# Mutating a minibinder against a CENP-V/GFA domain protein

The target was a CENP-V/GFA domain-containing protein from Pseudomonadota, or possibly one domain of it: MIHRGSCLCGGVRYEIAGALTDVLNCHCSMCRKLHAAAFRTRAKVRTADWKTLCGEHLLSFYESSPGEWKSFCSVCGSSLFTRFDADPQVLGFPLGTLDTDPQVSASRHVFVASKAPWFTITDALPRHETY

The starting design was a 94-residue helical minibinder: GLYDKYKRFRKKKEDLDPDDGSIVELFNNEIFKAFYRYENSSASPEEIEEKILSFVERKRKLYLGAGYDKEAVKKIAEAARKLVRERIEELRKQ

Folding the sequences together gives this model.
């Protein structure tokens, strides 16, 4: 299955030719601030399966924790992929930038210790204080 | 363990100004995730320590430049360094 996504302004477009793994909802304060949301739904993908189709020159990076680099569109701010120095063969990315239905969903909530006080989890998924 | 130290550090933020409390939250998450990731890699305790302490120092400077209270930033950065040193000592015993 090929997944396709883009940033808000459309300047960065990407494809993923491979499986999405480890899909989860992250409630940590970093994810809440980065995405201006109650939580981030994130998948992992093999770096080799990711292809930036256009707009690579628009990508900027922020080191959100030691060795973890969040890419984003310099024009519109959309978060795209996360690169890990300790595991460069894997990327993380938020599902919110997908233009196609990945036909997967989160399996659990993580970092609920930092959950936004104004958001209520109503599903029955497992909840973890951190990981 | 690290999770218990994270919980204790997180609770101390309740005694801080709301702006300073947000810094505590971010440091806790950033440091915890770094340890989780690096402990599951081939990195040595020394490599982990250097990477995380360097990050703490960069964040300390960032928050000072952003106008956060100097004494609060100092206390938060020192608590972060103490957490790092304690965890690294645990890793060296393994």
């Amino acid at each position: 299955m090929i997944h396709r996504g883009s940033c808000l302004c459309g300047g960065v477009r990407y494809e993923i030719a491979g499986a999405l793994t480890d899909v989860l909802n992250c409630h940590c304060s970093m994810c809440r601030k980065l995405h201006a949301a109650a939580f981030r739904t994130r998948a992992k993908v093999r770096t080799a399966d990711w292809k930036t189709l256009c707009g690579e020159h628009l990508l900027s990076f922020y080191e959100s924790s030691p060795g973890e680099w969040k890419s984003f569109c310099s024009v519109c701010g959309s978060s795209l992929f996360t690169r890990f120095d300790a595991d460069p063969q894997v990327l993380g990315f938020p599902l919110g930038t997908l233009d196609t239905d990945p036909q997967v969903s989160a399996s659990r909530h993580v970092f609920v210790a930092s959950k936004a006080p104004w958001f209520t989890i109503t599903d029955a998924l497992p909840r973890h204080e951190t990981y | 363990g690290l999770y218990d130290k994270y919980k204790r550090f997180r609770k101390k933020k309740e005694d801080l100004d709301p702006d300073d409390g947000s810094i505590v939250e971010l440091f806790n998450n950033e440091i915890f995730k770094a340890f989780y990731r690096y402990e599951n890699s081939s990195a040595s305790p020394e490599e982990i320590e250097e990477k995380i302490l360097s990050f703490v120092e960069r964040k300390r400077k960032l928050y000072l430049g952003a106008g956060y209270d100097k004494e609060a930033v100092k206390k938060i950065a020192e608590a972060a360094r103490k957490l790092v040193r304690e965890r690294i000592e645990e890793l060296r015993k393994q």

The binder's second helix ran across the site, meeting target Cys28, Ser29 and Met30, the target's aromatic Phe111 and Tyr131, and target Glu68. Its third helix covered the target stretch from Glu63 to Pro66 and formed salt bridges with target Glu63 and Asp85.

All structures and binding effects here were computed, not measured. In each round, a script mutated the best design so far, called the incumbent.

## Round 1: Tyr36Leu + Phe55Val

The binder carrying Tyr36Leu + Phe55Val was predicted to bind worse than the starting design. Tyr36 had rested against target Tyr131, while Phe55 had covered target Glu63 through Pro66. Smaller aliphatic side chains may have left these surfaces uncovered, but the variant could not be placed reliably.

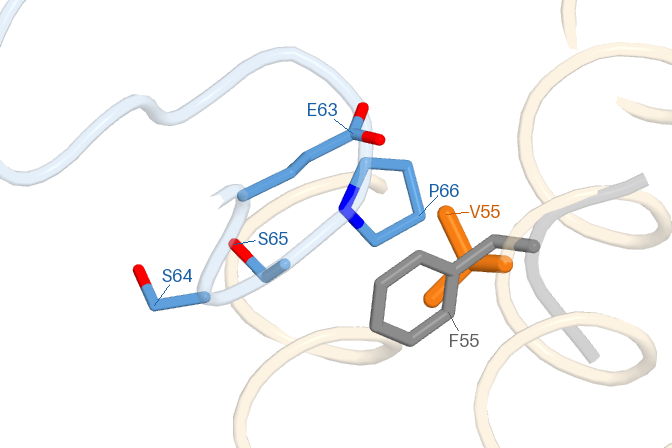
Phe55Val overlaid on the earlier pose near target Glu63 to Pro66, with the old side chain gray, the new one orange and target residues blue. Throughout, dashed lines are the polar contacts of just the one model drawn; the text follows the consensus of the predictions, so the two can differ.

## Round 2: Arg37Asn + Phe55Leu

Arg37Asn + Phe55Leu had a negative predicted effect. Arg37, on helix 2, had formed a salt bridge with target Glu68 and leaned on target Phe84. Asparagine lacks that charge and reach, and leucine lacks the ring of Phe55. With no dependable model of the complex, either loss could have been responsible.

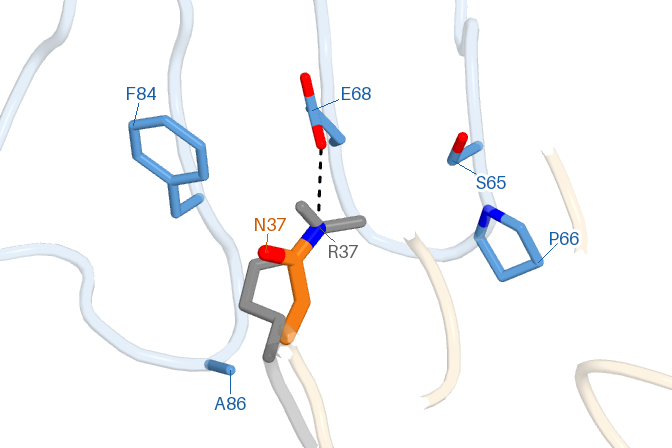
Arg37Asn beside target Glu68, Phe84 and Ala86.

## Round 3: Glu25Asp

Glu25Asp left predicted binding about the same. On helix 2, Glu25 had touched target Ser29 and hydrogen-bonded to target Ser114. The shorter aspartate bonded to target Ser29 instead, while binder Asn29 gained contact with target Cys28 and Phe111. It looked like an even trade, and the mutation was not kept.

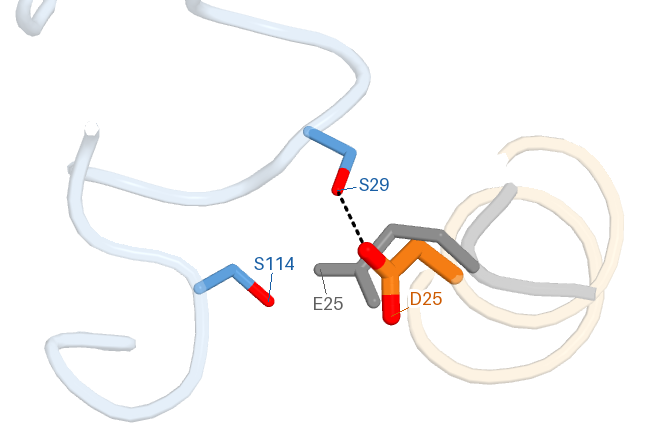
Glu25Asp with target Ser29 and Ser114.

## Round 4: Ser41Ile + Lys51Gln

The predicted effect of Ser41Ile + Lys51Gln was negative. Ser41, in a binder loop, had only grazed target Ala86, whereas Lys51 on helix 3 had touched target Pro66 and paired with target Asp85. Removing that positive charge was a plausible cost, although the new contacts could not be established.

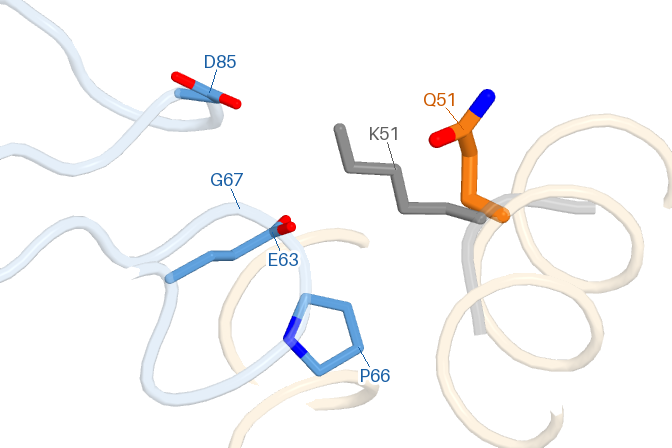
Lys51Gln superimposed on the earlier pose, near target Glu63, Pro66 and Asp85.

## Round 5: Lys33Gly + Tyr36Ser + Arg37Met + Phe55Gln

With Lys33Gly + Tyr36Ser + Arg37Met + Phe55Gln, the design was predicted to bind worse. Binder Lys33 had stretched across target Cys28, Met30, Phe111 and Tyr131. Glycine offers no side chain and tends to loosen helices, and the other mutations removed two rings and a charge from the interface. No trustworthy pose emerged to help separate these costs.

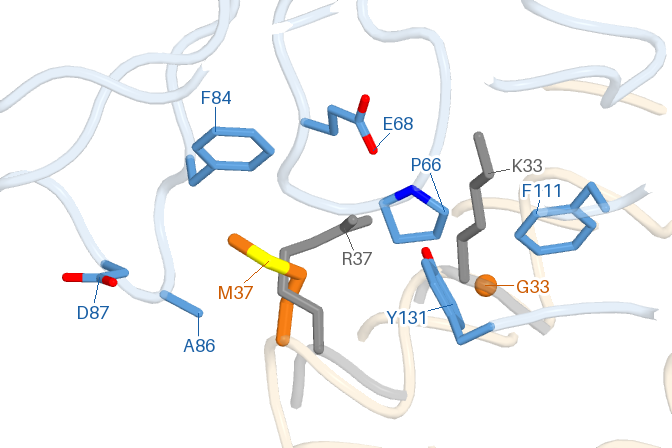
Arg37Met and Lys33Gly laid onto the earlier pose, with target Glu68, Phe84, Phe111 and Tyr131.

## Round 6: Asn29Asp

Asn29Asp was predicted to bind far better and became the incumbent. The asparagine, on helix 2, had hydrogen-bonded to target Ser29. Aspartate bonded to both that serine's side chain and its backbone, reached target Ser114, and nestled against target Cys28, Met30 and Phe111. Binder Tyr6 also engaged target Ala113 and Ser114, while Glu25 exchanged its bond to target Ser114 for one from its own backbone to target Ser29.

A carboxylate accepts hydrogen bonds through both oxygens, which probably suited this cluster of hydroxyl and backbone donors better than an amide of similar size.

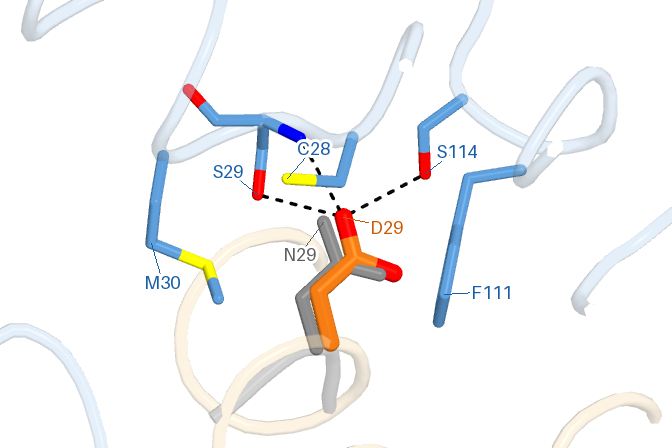
Asn29Asp among target Cys28, Ser29, Met30, Phe111 and Ser114.

## Round 7: Phe55Asp

Against the new incumbent, Phe55Asp had a negative predicted effect. Aspartate still touched target Pro66, but it lost the ring's wider packing and put a negative charge near target Glu63. New hydrogen bonds from binder Arg58 and Lys59 to the target backbone apparently did not compensate.

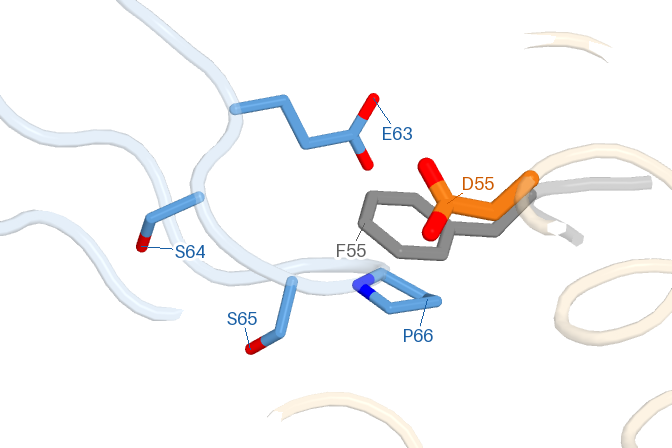
Phe55Asp facing target Glu63, Ser64, Ser65 and Pro66.

## Round 8: Phe55Met

Phe55Met was predicted to bind far worse. Methionine is hydrophobic but flexible, so the result suggested that target Glu63 through Pro66 favored the flat shape of phenylalanine. The variant's position was uncertain, and contacts could not explain why it fared worse than aspartate.

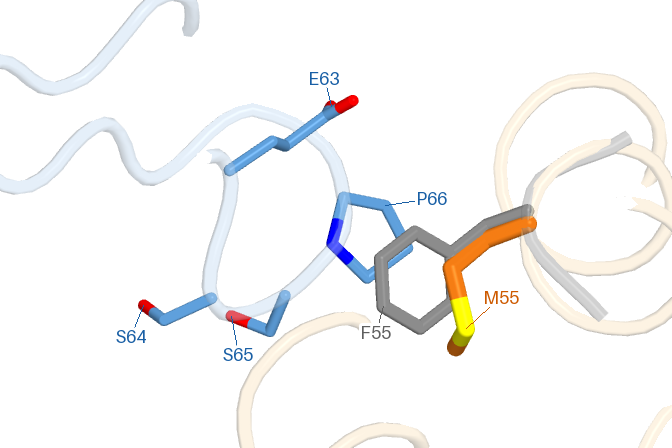
Phe55Met alongside target Glu63 through Pro66.

## Round 9: Arg10Lys + Asp29Asn + Arg37Glu + Arg58Glu

Arg10Lys + Asp29Asn + Arg37Glu + Arg58Glu had a strongly negative predicted effect. The set undid round 6 and reversed the charges that had paired with target Glu68 and Glu63, probably creating repulsion. It also replaced Arg10 on helix 1, which had bonded to the backbone of target Ala113. The resulting interface could not be modelled with confidence.

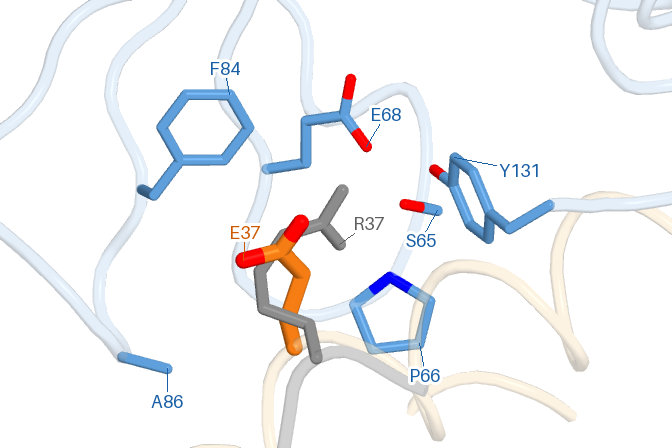
Arg37Glu overlaid on the earlier pose, near target Glu68, Phe84 and Tyr131.

## Round 10: Arg10Val + Asp29Leu + Tyr38Phe + Ser41Trp

The Arg10Val + Asp29Leu + Tyr38Phe + Ser41Trp variant was predicted to bind much worse. Valine and leucine side chains cannot make the hydrogen bonds that Arg10 and Asp29 had supplied. The other mutations removed a hydroxyl and added bulk near target Ala86. Losing the aspartate's bonds was a likely contributor, though no reliable pose was available to check.

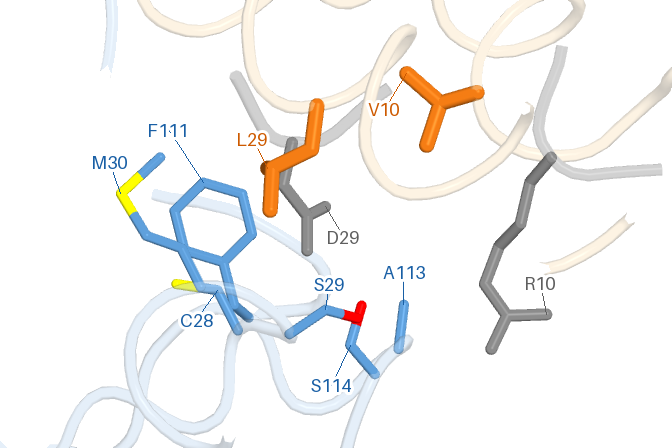
Asp29Leu and Arg10Val with target Ser29, Phe111, Ala113 and Ser114.

## Round 11: Ala34Ile + Ile52Trp

For Ala34Ile + Ile52Trp, the predicted effect was large and negative. Ala34 and Ile52 had both touched target Pro66, from helices 2 and 3 respectively. Enlarging both may have crowded the space that received the proline, but the new arrangement remained unresolved.

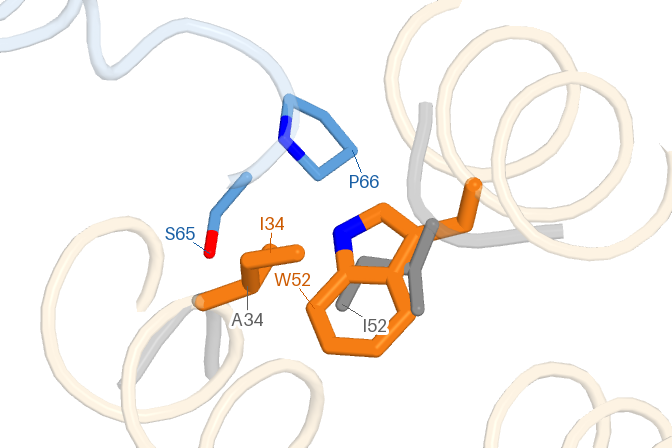
Ala34Ile and Ile52Trp near target Ser65 and Pro66.

## Round 12: Lys33Val + Arg37Val

Lys33Val + Arg37Val was predicted to bind worse. Val33 kept contact with target Met30 and Phe111 but lost target Cys28 and Tyr131. Val37 gave up target Glu68 and Phe84 and merely brushed target Ala86. These short, branched side chains seemed unable to reach as far as the site required.

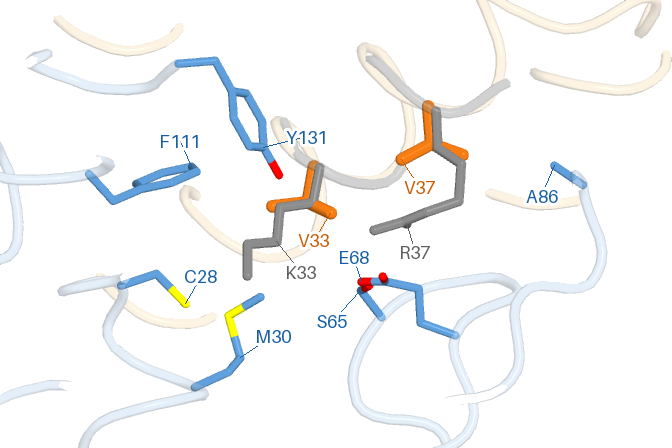
Lys33Val and Arg37Val with target Met30, Glu68, Phe111 and Tyr131.

## Round 13: Arg10Pro + Glu30Lys + Ile52Leu + Phe55Tyr

The predicted effect of Arg10Pro + Glu30Lys + Ile52Leu + Phe55Tyr was sharply negative. Proline could have disrupted helix 1, lysine reversed a charge beside target Met30 and Ser65, and the remaining pair reshaped the surface that had met target Pro66. The variant had no convincing placement, and no single cause could be assigned.

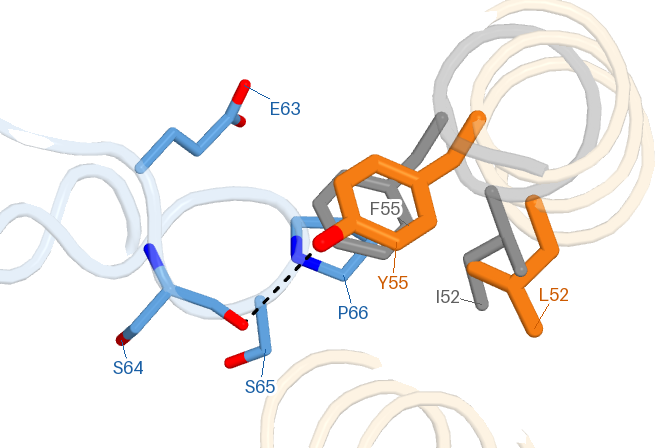
Phe55Tyr and Ile52Leu beside target Glu63 through Pro66.

## Round 14: Glu30Gln + Lys70Glu

Glu30Gln + Lys70Glu had a positive predicted effect, and both mutations joined Asp29 in the incumbent. Gln30 preserved the packing against target Met30 and Ser65 and added a hydrogen bond to the backbone of target Ser64. Elsewhere, binder Ser41 settled against target Ala86 and Phe55 lost touch with target Ser64.

Unlike glutamate, glutamine can donate a hydrogen bond to a backbone carbonyl. That offered a plausible explanation, since position 70 on helix 4 had no lasting target contact before or after, but neither mutation was tried alone.

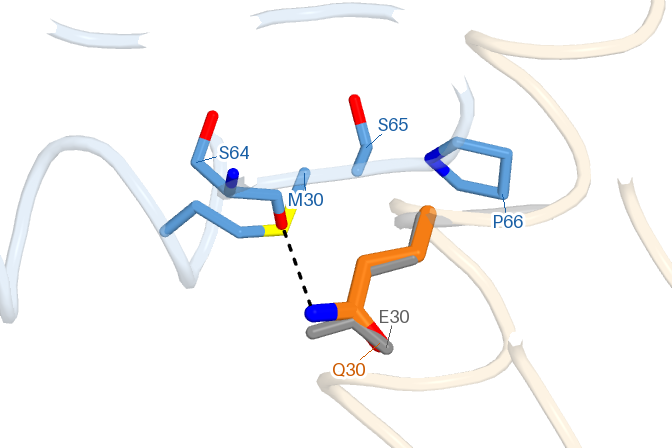
Glu30Gln with target Met30, Ser64, Ser65 and Pro66.

## Round 15: Tyr6Ile + Lys33Trp + Lys51Ile + Arg58Asn

Tyr6Ile + Lys33Trp + Lys51Ile + Arg58Asn was predicted to bind far worse than the updated incumbent. Ile6 lost the tyrosine's contacts with target Phe111, Ala113, Ser114 and Thr130, and the salt bridges from helix 3 to target Asp85 and Glu63 disappeared. Trp33 retained the lysine's partners except target Cys28, so much of the damage may have arisen elsewhere.

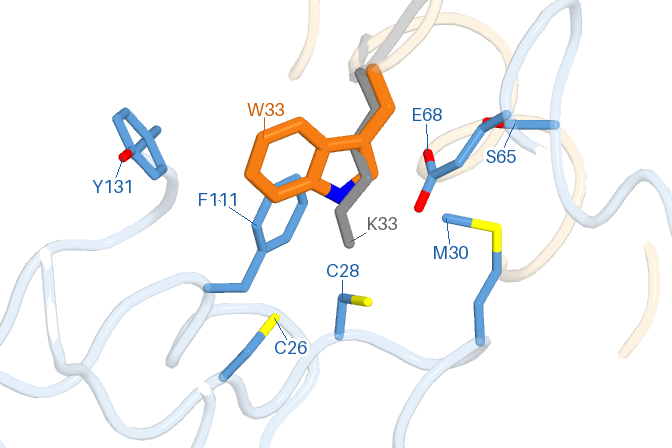
Lys33Trp among target Cys28, Met30, Phe111 and Tyr131.

## Round 16: Tyr6Leu + Tyr38Met + Ser41Lys + Lys59Val

Together, Tyr6Leu + Tyr38Met + Ser41Lys + Lys59Val had a strongly negative predicted effect. Leu6 made no steady contact, and Val59 lost a hydrogen bond to target Tyr62. Met38 only skimmed target Pro66, whereas tyrosine had lain against target Gly67 and Ala86. Lys41 gained a salt bridge with target Asp87, apparently too little to offset the losses.

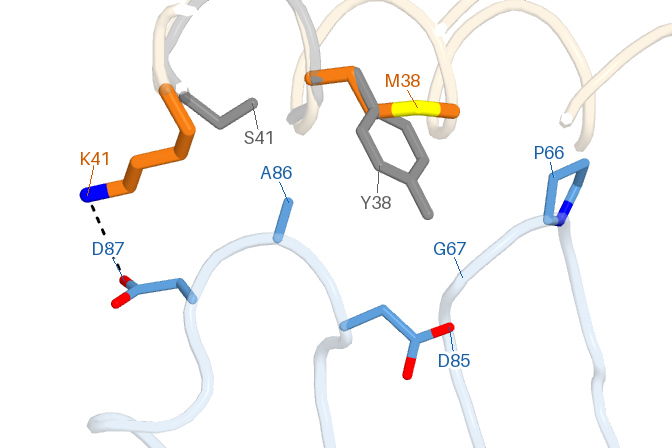
Tyr38Met and Ser41Lys near target Pro66, Gly67, Ala86 and Asp87.

## Round 17: Arg37Asn

On its own, Arg37Asn was predicted to bind worse. Arginine had paired with target Glu68, touched target Phe84 and hydrogen-bonded to target Tyr131. Asparagine managed only a hydrogen bond to that glutamate. Binder Lys33 took over the salt bridge, which suggested that arginine's reach and packing mattered along with its charge.

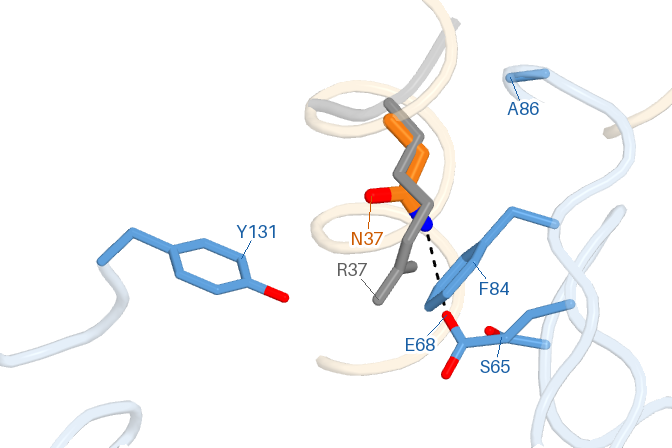
Arg37Asn with target Glu68, Phe84 and Tyr131.

## Round 18: Asp15Glu + Asp19Glu + Asp20Ser + Phe32Tyr

Asp15Glu + Asp19Glu + Asp20Ser + Phe32Tyr was predicted to bind better, and all four mutations were kept. On helix 2, Tyr32 maintained the ring's packing against target Phe111, Thr130 and Tyr131 while adding a hydrogen bond to the threonine. The other positions had no persistent target contact in either form. The added hydroxyl was a plausible source of the gain, although indirect effects from its companions could not be excluded.

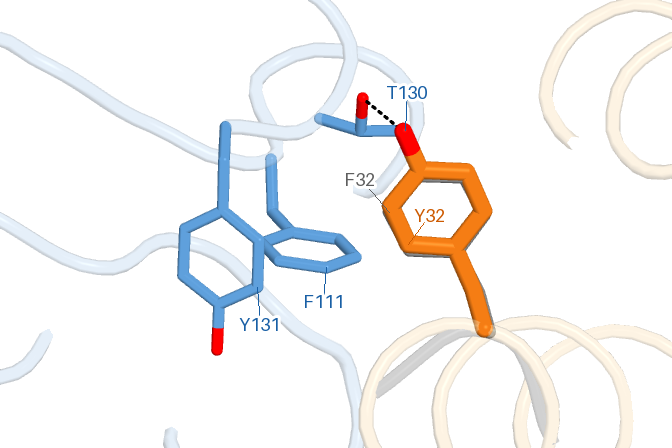
Phe32Tyr beside target Phe111, Thr130 and Tyr131.

## Round 19: Gln30Tyr

The predicted effect of Gln30Tyr was negative, so glutamine stayed. Tyrosine touched target Met30, Ser65 and additionally Pro66, but forfeited the bond to the backbone of target Ser64. Binder Asp29, Arg37 and Ser41 also lost contacts. A well-placed amide seemed more useful here than extra bulk.

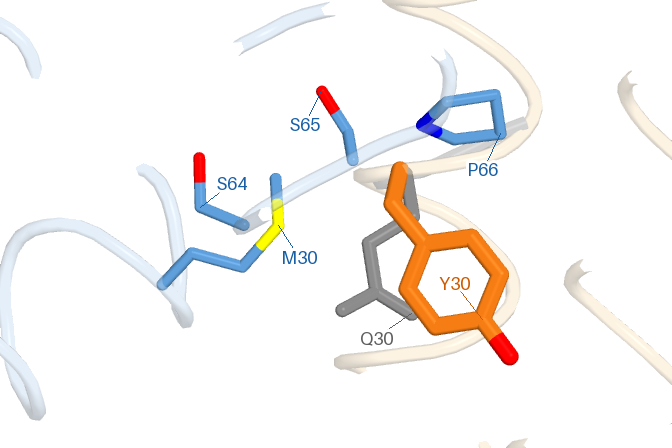
Gln30Tyr with target Met30, Ser64, Ser65 and Pro66.

## The final design

The best design came from round 18 and was predicted to bind far better than the start, with a confidently modelled interface. It carried Asp15Glu + Asp19Glu + Asp20Ser + Asn29Asp + Glu30Gln + Phe32Tyr + Lys70Glu.

Its sequence was: GLYDKYKRFRKKKEELDPESGSIVELFNDQIYKAFYRYENSSASPEEIEEKILSFVERKRKLYLGAGYDEEAVKKIAEAARKLVRERIEELRKQ

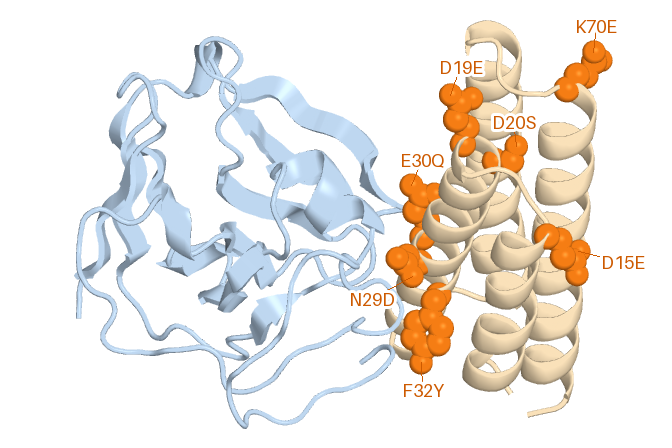
The final complex, with the target pale blue, the binder pale orange and side chains that differ from the start as orange spheres.

## What this target wants from a binder

The predictions favored well-placed hydrogen-bonding groups along binder helix 2. The clearest case was aspartate at position 29, facing target Ser29 and Ser114. Glutamine at 30 and tyrosine at 32 each added a bond while preserving packing, although both arrived with other mutations. All three stayed close to the shape of the residue they replaced.

Long, positive side chains were also favored. Arg37, opposite target Glu68, had direct support. The evidence for binder Lys33 across the target's hydrophobic patch, and for Lys51 and Arg58 opposite target Asp85 and Glu63, came from combined mutations. Around target Pro66, the preferred arrangement was phenylalanine at binder position 55, with small Ala34 and medium-sized Ile52. Binder tyrosines 6, 36 and 38 also appeared worth keeping, though none was tested alone.

The predictions argued against putting acidic side chains opposite the target's glutamates, crowding target Pro66, shortening the long side chains at binder positions 33 and 37, and trading the hydrogen bonds at binder positions 29 and 30 for bulk.